Design review of a nanobody against a Sumerlaeota nucleotidyl transferase domain protein

The target is a polymerase nucleotidyl transferase domain-containing protein from unclassified Candidatus Sumerlaeota.

Target sequence: MTVRNRNIDISDEKIEAFCRKWKIRELSLFGSVLREDFGPESDVDFLVVFAPEANWSLLDVIGAEQELSALLGRPVDLVEKQVVKNSANWIRRRHILNTARTVYDG

Starting nanobody sequence: DVQLVESGGGVVQPGGSLRLSCVASGYDFSDLKFGWYRQAPGKEREKVAHIGSHGSTYYADSAKGRFTISRDESKNTVYLQMNSLRPEDTAAYYCRAREPGDEESYWGQGTLVTVSS

Modelled complex:
Amino acid sequence: MTVRNRNIDISDEKIEAFCRKWKIRELSLFGSVLREDFGPESDVDFLVVFAPEANWSLLDVIGAEQELSALLGRPVDLVEKQVVKNSANWIRRRHILNTARTVYDG
Amino acid sequence: DVQLVESGGGVVQPGGSLRLSCVASGYDFSDLKFGWYRQAPGKEREKVAHIGSHGSTYYADSAKGRFTISRDESKNTVYLQMNSLRPEDTAAYYCRAREPGDEESYWGQGTLVTVSS
């Protein structure tokens, strides 16, 4: 296991290849995947920062989600970090940003 | 709080179709991810389909190729289109909503689907 999270198992090589393909500068885990209540029915939530030159459409983001989901064997939600920073719910915003665990920093 | 109201269940013959609806209120619909679950008598509740906040879809093996989950942002509604229905699809179907990163869930009261000849 090369990702330091006992709830998911994916190699650093696969994460790096995925992030390079999708022009991702930063990829972090957040939510239940970091907690003890994570279970077999749980999705995996990621914060993502795309490189400035990435001009991904919604369909592109959906494609990236589906590709990473196939790699992990479970549903994936890619949430742009800026969307969380802009959230009106400051308690949730602060919690997510303070507890997220970076798994790729390009 | 998120409130979920399911509808569209009923009695159909094998091979038939139904469309379930789940209307969500009480929160920003675009931030939510949704799932459809079902529970047959004497069985554990199982996930049938999931749709992410961006619209990415995922299906249980039993549903692939026959069921389609979708979301309509303008109506705050999630659908489950069920085609080629079989008797083993008979169950109570439940809509579930969550915010990304939150395992606490909002559930509807369910809608009954009966497939019988």

All structures and effects on binding described here are computed predictions, not measurements.

1. T57S, in CDR2 of the binder (numbered sequentially along the chain), is predicted to strengthen binding. Threonine and serine both only graze target Gln66, and the neighbouring binder Ser56 stops packing against target Glu65. The mutation removes just a methyl group, and the contacts do not explain the benefit. This variant becomes the parent sequence.

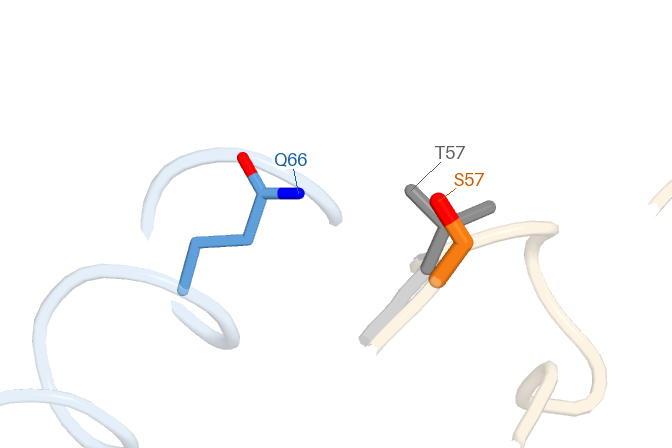
T57S beside target Gln66, with the old side chain in gray, the new one in orange and the target in blue. These views use one predicted model apiece and draw its polar contacts as dashes; the text follows the consensus of the predictions, so the two can differ.

2. Y58F in CDR2 and D102A in CDR3 together give a predicted loss. Without its hydroxyl, the ring at 58 leaves target Ser69 and lies against Gly73 and Arg74, while staying on Pro75. Binder Asp102 has no stable partner, and alanine there only brushes target Arg35. Binder His50 and Ser56 even gain packing, so the contacts give no clear reason for the loss, and neither mutation can be singled out. Both are dropped.

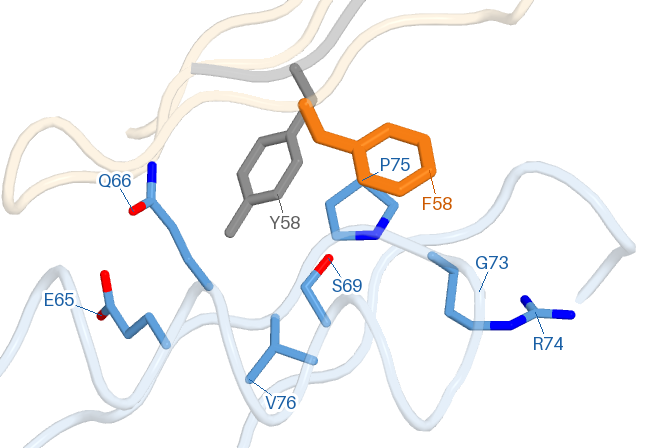
Y58F with target Ser69, Gly73, Arg74 and Pro75 among the surrounding residues.

3. K33S, in CDR1, is predicted to weaken binding. The lysine rests against target Asp43 and forms salt bridges with Asp43 and Asp45, whereas serine hardly reaches Asp43 or Asp77. Binder Lys47 picks up a salt bridge to target Asp43, apparently without making up the difference. This cluster of carboxylates probably needs a long, positively charged side chain, and Lys33 stays.

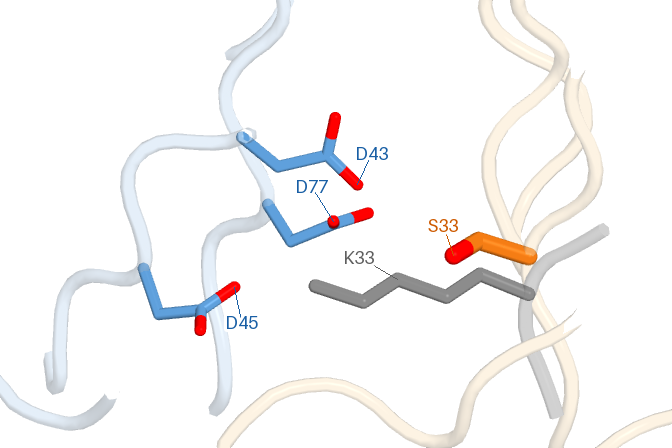
K33S facing target Asp43, Asp45 and Asp77.

4. Combining G52R in CDR2 with E103Q in CDR3 is predicted to be very harmful. In the parent sequence, Gly52 sits at the edge of contact with target Asp77, and Glu103 forms a salt bridge with target Arg35. The variant cannot be placed reliably on the target, so its contacts are unknown. Arginine may not fit where glycine sits, and glutamine gives up a charge, but the effects cannot be separated. Neither is kept.

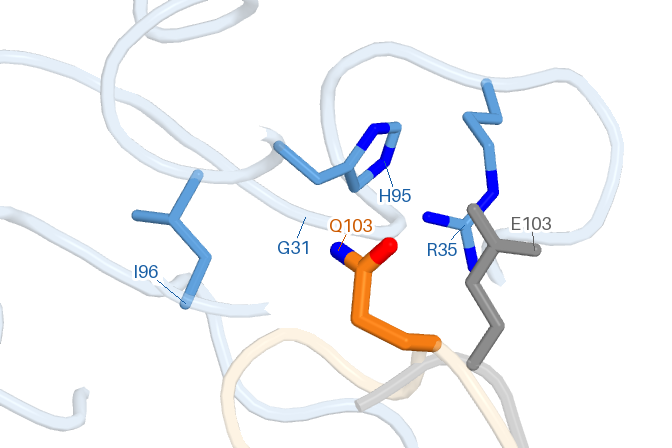
E103Q with target Gly31, Arg35, His95 and Ile96.

5. H50F in CDR2 with P100W in CDR3 is predicted to be harmless, leaving binding about the same. Phenylalanine keeps the histidine's contact with target Pro75 and adds Asp43. Tryptophan keeps the proline's contact with target Val79, extends to Phe30, Val84, Arg92 and Ile96, and hydrogen bonds to Arg92 through its backbone. This largely hydrophobic patch seems to have room for a big ring, yet the pair brings no net benefit. The parent sequence is unchanged.

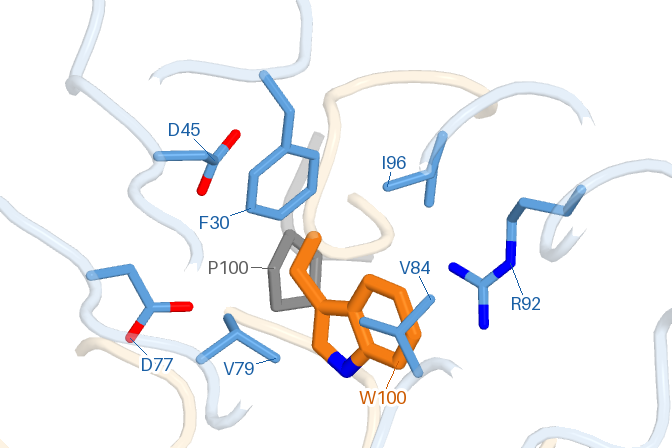
P100W among target residues including Phe30, Val79, Val84, Arg92 and Ile96.

6. S53R, in CDR2, comes out as a predicted loss. The serine's hydrogen bond to target Asp77 is replaced by a salt bridge, and arginine also bonds to the backbone of target Leu78. Next door, however, binder His54 no longer packs against target Glu65. The long side chain may make its new contacts at the expense of the loop's fit. Ser53 is retained.

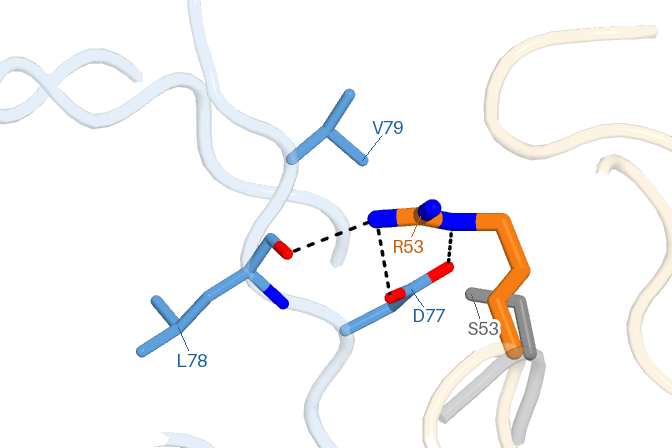
S53R next to target Asp77, Leu78 and Val79.

7. The CDR2 mutation Y58L is predicted to be harmful. Tyrosine covers target Ser69 and Pro75, while leucine reaches only Pro75. Elsewhere, a hydrogen bond to the backbone of target Glu41 passes from binder Lys47 to Arg98. Hydrophobicity alone seems insufficient at 58, perhaps because a flat ring covers this surface better than a branched side chain. The variant is set aside.

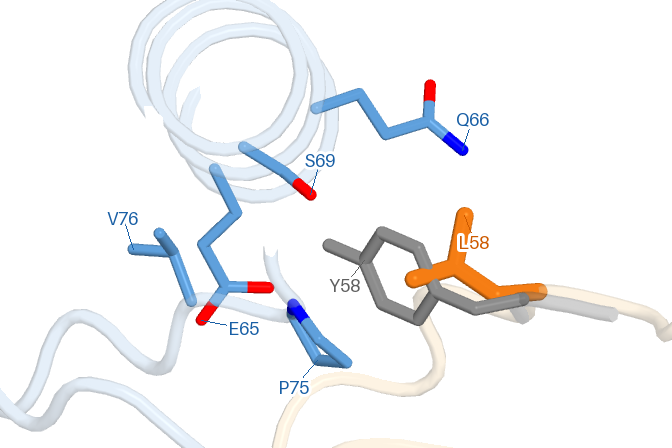
Y58L with target Glu65, Gln66, Ser69, Pro75 and Val76.

8. S56W, also in CDR2, is predicted to weaken binding greatly. Serine hydrogen bonds to target Glu65, which lies in a helix, and with tryptophan no dependable model of the complex emerges. The likely trouble is a bulky ring where the loop runs close to that helix, together with the loss of the hydroxyl. Ser56 stays.

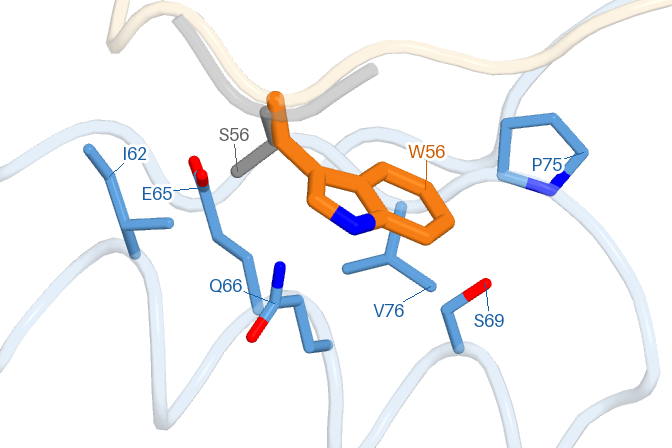
S56W near target Ile62, Glu65, Gln66 and Ser69.

9. G101H, in CDR3, brings a large predicted loss. The glycine hydrogen bonds through its backbone to target Asp45, and the histidine variant has no well-defined bound position. Glycine allows a close approach and backbone angles that other residues adopt poorly, and either property could matter here. The parent sequence keeps Gly101.

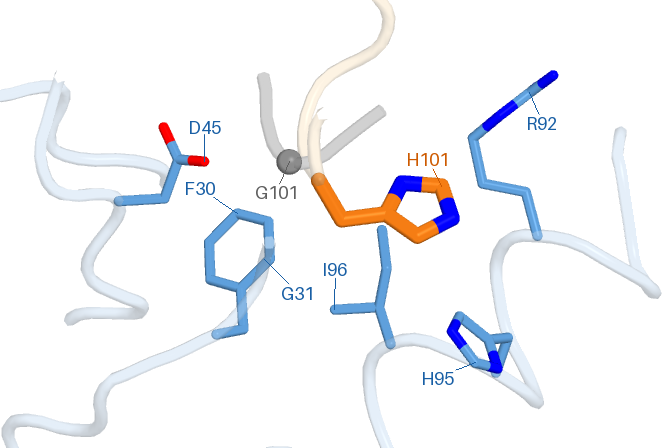
G101H with target Phe30, Gly31, Asp45 and Arg92 among its neighbours.

10. S53I and Y58F, both in CDR2, give a predicted gain. Ile53 still hydrogen bonds to target Asp77, using its backbone, so a hydroxyl at 53 appears dispensable. Phe58 again trades target Ser69 for Gly73 and Arg74 while holding Pro75. Binder His50 gains packing against target Asp43, and binder Asp102 forms a salt bridge with target Arg92. Y58F also appears in variant 2, so the different outcome could reflect adding Ile53, keeping Asp102, or both. Both mutations enter the parent sequence.

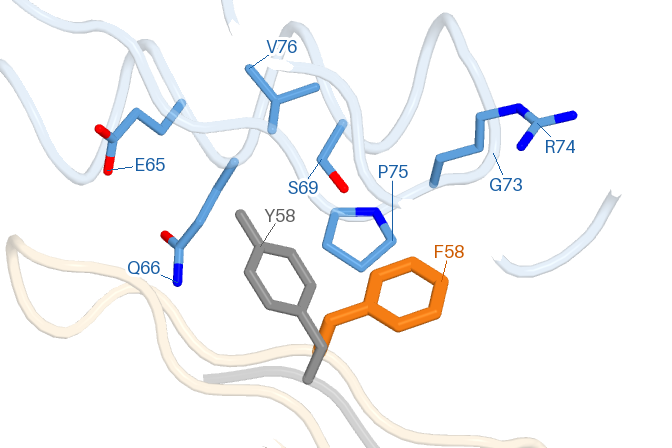
Y58F alongside target Ser69 and the stretch from Gly73 to Val76.

11. The CDR2 pair H50R and S56R is predicted to be severely harmful. Binder His50 lies against target Asp43 and Pro75, and binder Ser56 both touches and hydrogen bonds to target Glu65. Arginines might seem to suit these acidic partners, but the variant yields no trustworthy bound structure. Size may outweigh charge at one or both sites, which would agree with S56W. Neither mutation is carried forward.

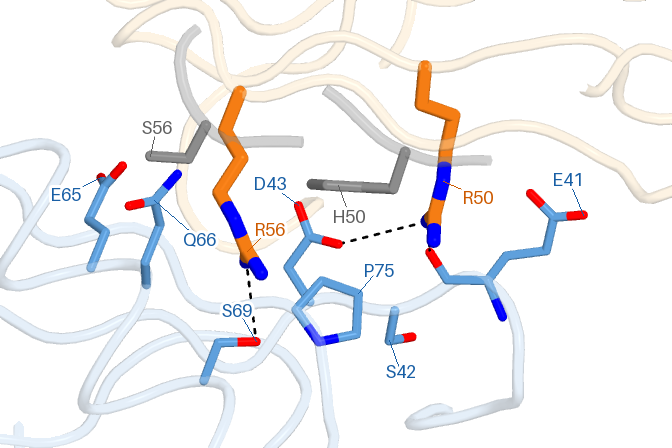
H50R and S56R with target residues including Asp43, Glu65 and Pro75.

12. F58S in CDR2 with D102N in CDR3 is predicted to weaken binding sharply. Serine keeps only a glancing contact with target Pro75, where the ring spans Gly73 to Pro75, and binder His50 comes away from target Asp43. Neutral Asn102 loses the salt bridge to target Arg92 and finds no lasting replacement. Lost packing and lost charge pairing could each contribute, and the parent sequence stands.

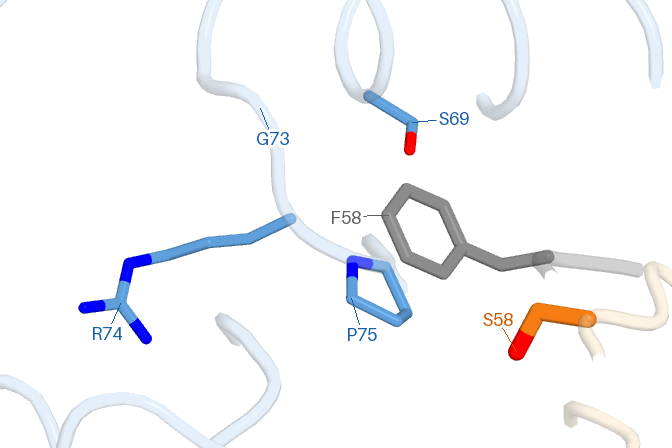
F58S opposite target Ser69, Gly73, Arg74 and Pro75.

13. D31K in CDR1 with E103R in CDR3 is predicted to be helpful. Position 31 makes no consistent target contact with either residue. Arg103 still lies against target Arg35, but the glutamate's salt bridge gives way to neighbouring like charges, so the local contacts do not explain the gain. One possibility is that a more positive binder better complements this aspartate- and glutamate-rich site. Neither mutation is tested alone, and both join the parent sequence.

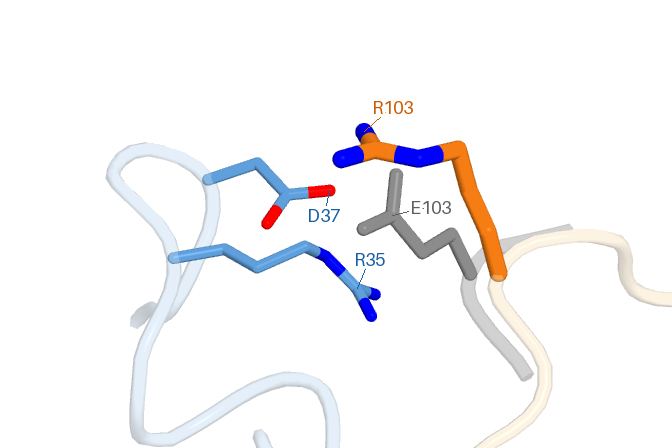
E103R beside target Arg35 and Asp37.

14. For F58Q, in CDR2, the result is a predicted loss. Glutamine stays against target Pro75 but gives up Gly73 and Arg74. As with leucine in variant 7, contact shrinks to the proline, which supports the inference that this target loop is best covered by an aromatic ring. Phe58 remains.

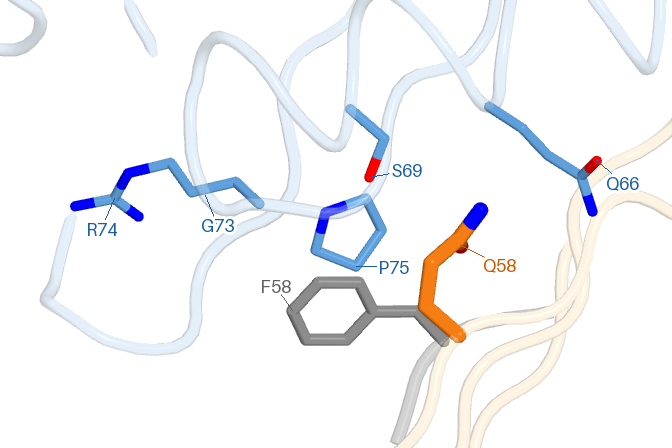
F58Q with target Gln66, Ser69, Gly73, Arg74 and Pro75.

15. G101N, in CDR3, is predicted to be very harmful. The complex is again too uncertain to show what becomes of the backbone hydrogen bond to target Asp45. Asparagine is smaller than histidine and often substitutes for glycine in turns, so the similar outcome suggests there is little room for a side chain. Gly101 is kept.

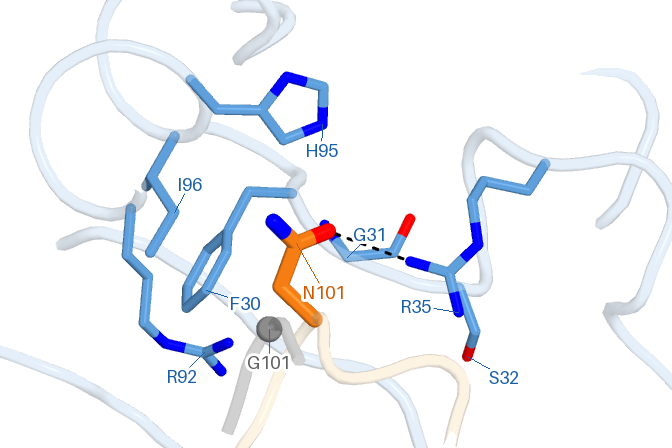
G101N amid target Phe30, Gly31, Ser32, Arg35, Arg92, His95 and Ile96.

16. K33H in CDR1 and F58S in CDR2 produce a large predicted loss. In the parent sequence, Lys33 now forms salt bridges with target Asp43, Asp45 and Asp77. Histidine, shorter and mostly neutral, offers only hydrogen bonds to Asp43 and Asp77 in their place, while Ser58 scarcely meets target Pro75. Extra packing by binder Pro100 does not appear to compensate. Earlier single mutations suggest that both positions matter, though their shares here are unknown. Both mutations are discarded.

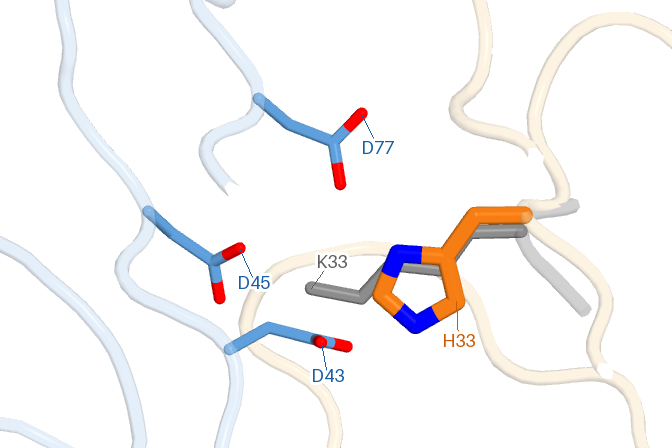
K33H with target Asp43, Asp45 and Asp77.

17. I53R in CDR2, with the reversion R103E in CDR3, is predicted to weaken binding. In place of the isoleucine's backbone hydrogen bond to target Asp77, arginine makes salt bridges with Glu65 and Asp77 and bonds to the Leu78 backbone. Binder Glu103 stays against target Arg35 and hydrogen bonds to His95. Binder His54, however, loses its hold on target Val61 and Glu65. This echoes variant 6 and suggests that Arg53 displaces its neighbour, although the reversion may also contribute. The parent sequence is retained.

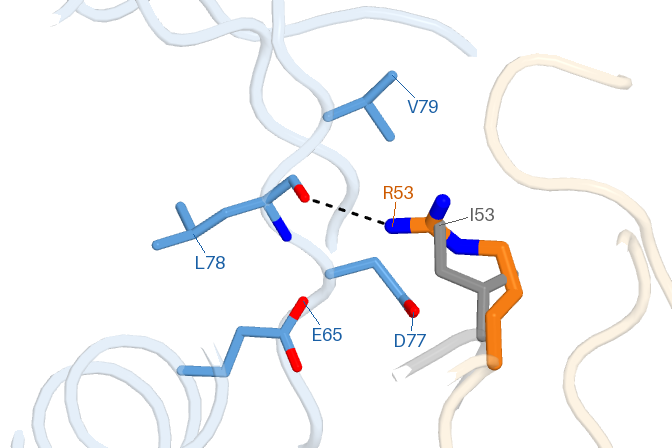
I53R near target Glu65, Asp77, Leu78 and Val79.

18. D102Y, in CDR3, is predicted to weaken binding greatly. Tyrosine lies against target Arg92 and hydrogen bonds to Asn89, but the aspartate's salt bridge to Arg92 is gone. The variants carrying alanine or asparagine here are also predicted losses, though each has a second mutation. A small, negatively charged side chain therefore seems preferred, and Asp102 stays.

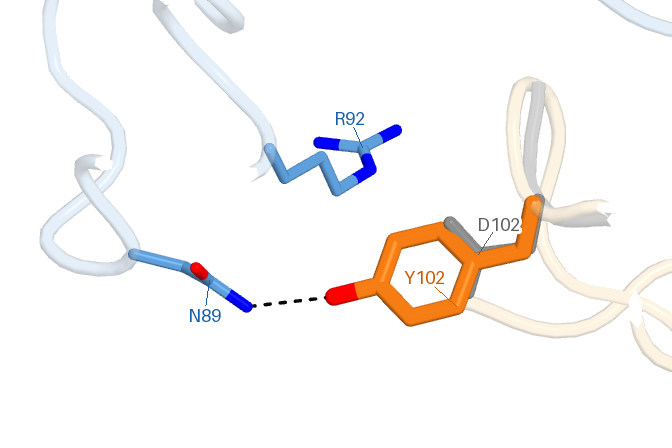
D102Y beside target Asn89 and Arg92.

The best design overall is variant 13, which carries D31K, S53I, T57S, Y58F and E103R. It represents a large predicted gain over the starting nanobody, with moderate confidence in the modelled interface.

Final sequence: DVQLVESGGGVVQPGGSLRLSCVASGYDFSKLKFGWYRQAPGKEREKVAHIGIHGSSFYADSAKGRFTISRDESKNTVYLQMNSLRPEDTAAYYCRAREPGDRESYWGQGTLVTVSS

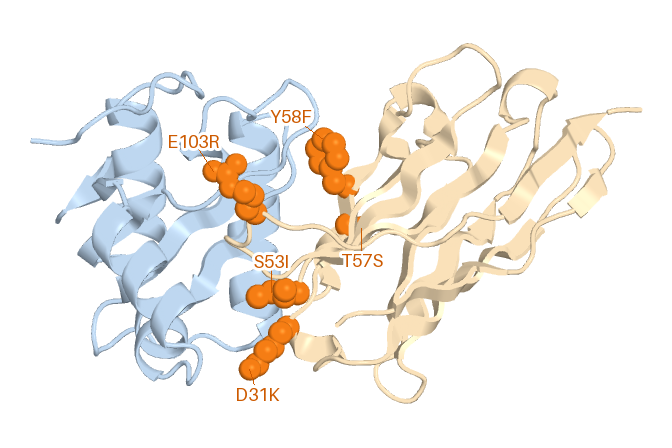
The whole final complex, with the target in pale blue, the binder in pale orange and the side chains that differ from the start as orange spheres.

Against this target, the predictions favor positive charge facing the aspartate cluster. Binder Lys33 pairs with target Asp43, Asp45 and Asp77, supported by binder Arg98 at Asp43, while framework Lys47 holds target Glu41. Target Arg92 calls for the opposite charge, supplied by binder Glu99 and Asp102. Between those residues, binder Pro100 rests on target Val79, and Gly101 brings its backbone to target Asp45. Binder Lys31 and Arg103 are favored as a pair, for reasons the contacts leave open.

In CDR2, the predictions favor an aromatic ring at 58 over target Pro75, a small polar residue at 56 beside target Glu65, and serine at 57. Isoleucine at 53 is favored together with Phe58, and it leaves binder His54 seated on target Leu58, Val61 and Glu65. The predictions argue against replacing Gly101, removing the charge at 33 or 102, giving up the ring at 58, adding bulk at 56 or placing arginine at 53. Arginines at 50 and 52 are also suspect, though each is tested only alongside another mutation. Extra contacts alone are a poor guide, since several variants add them with no predicted gain.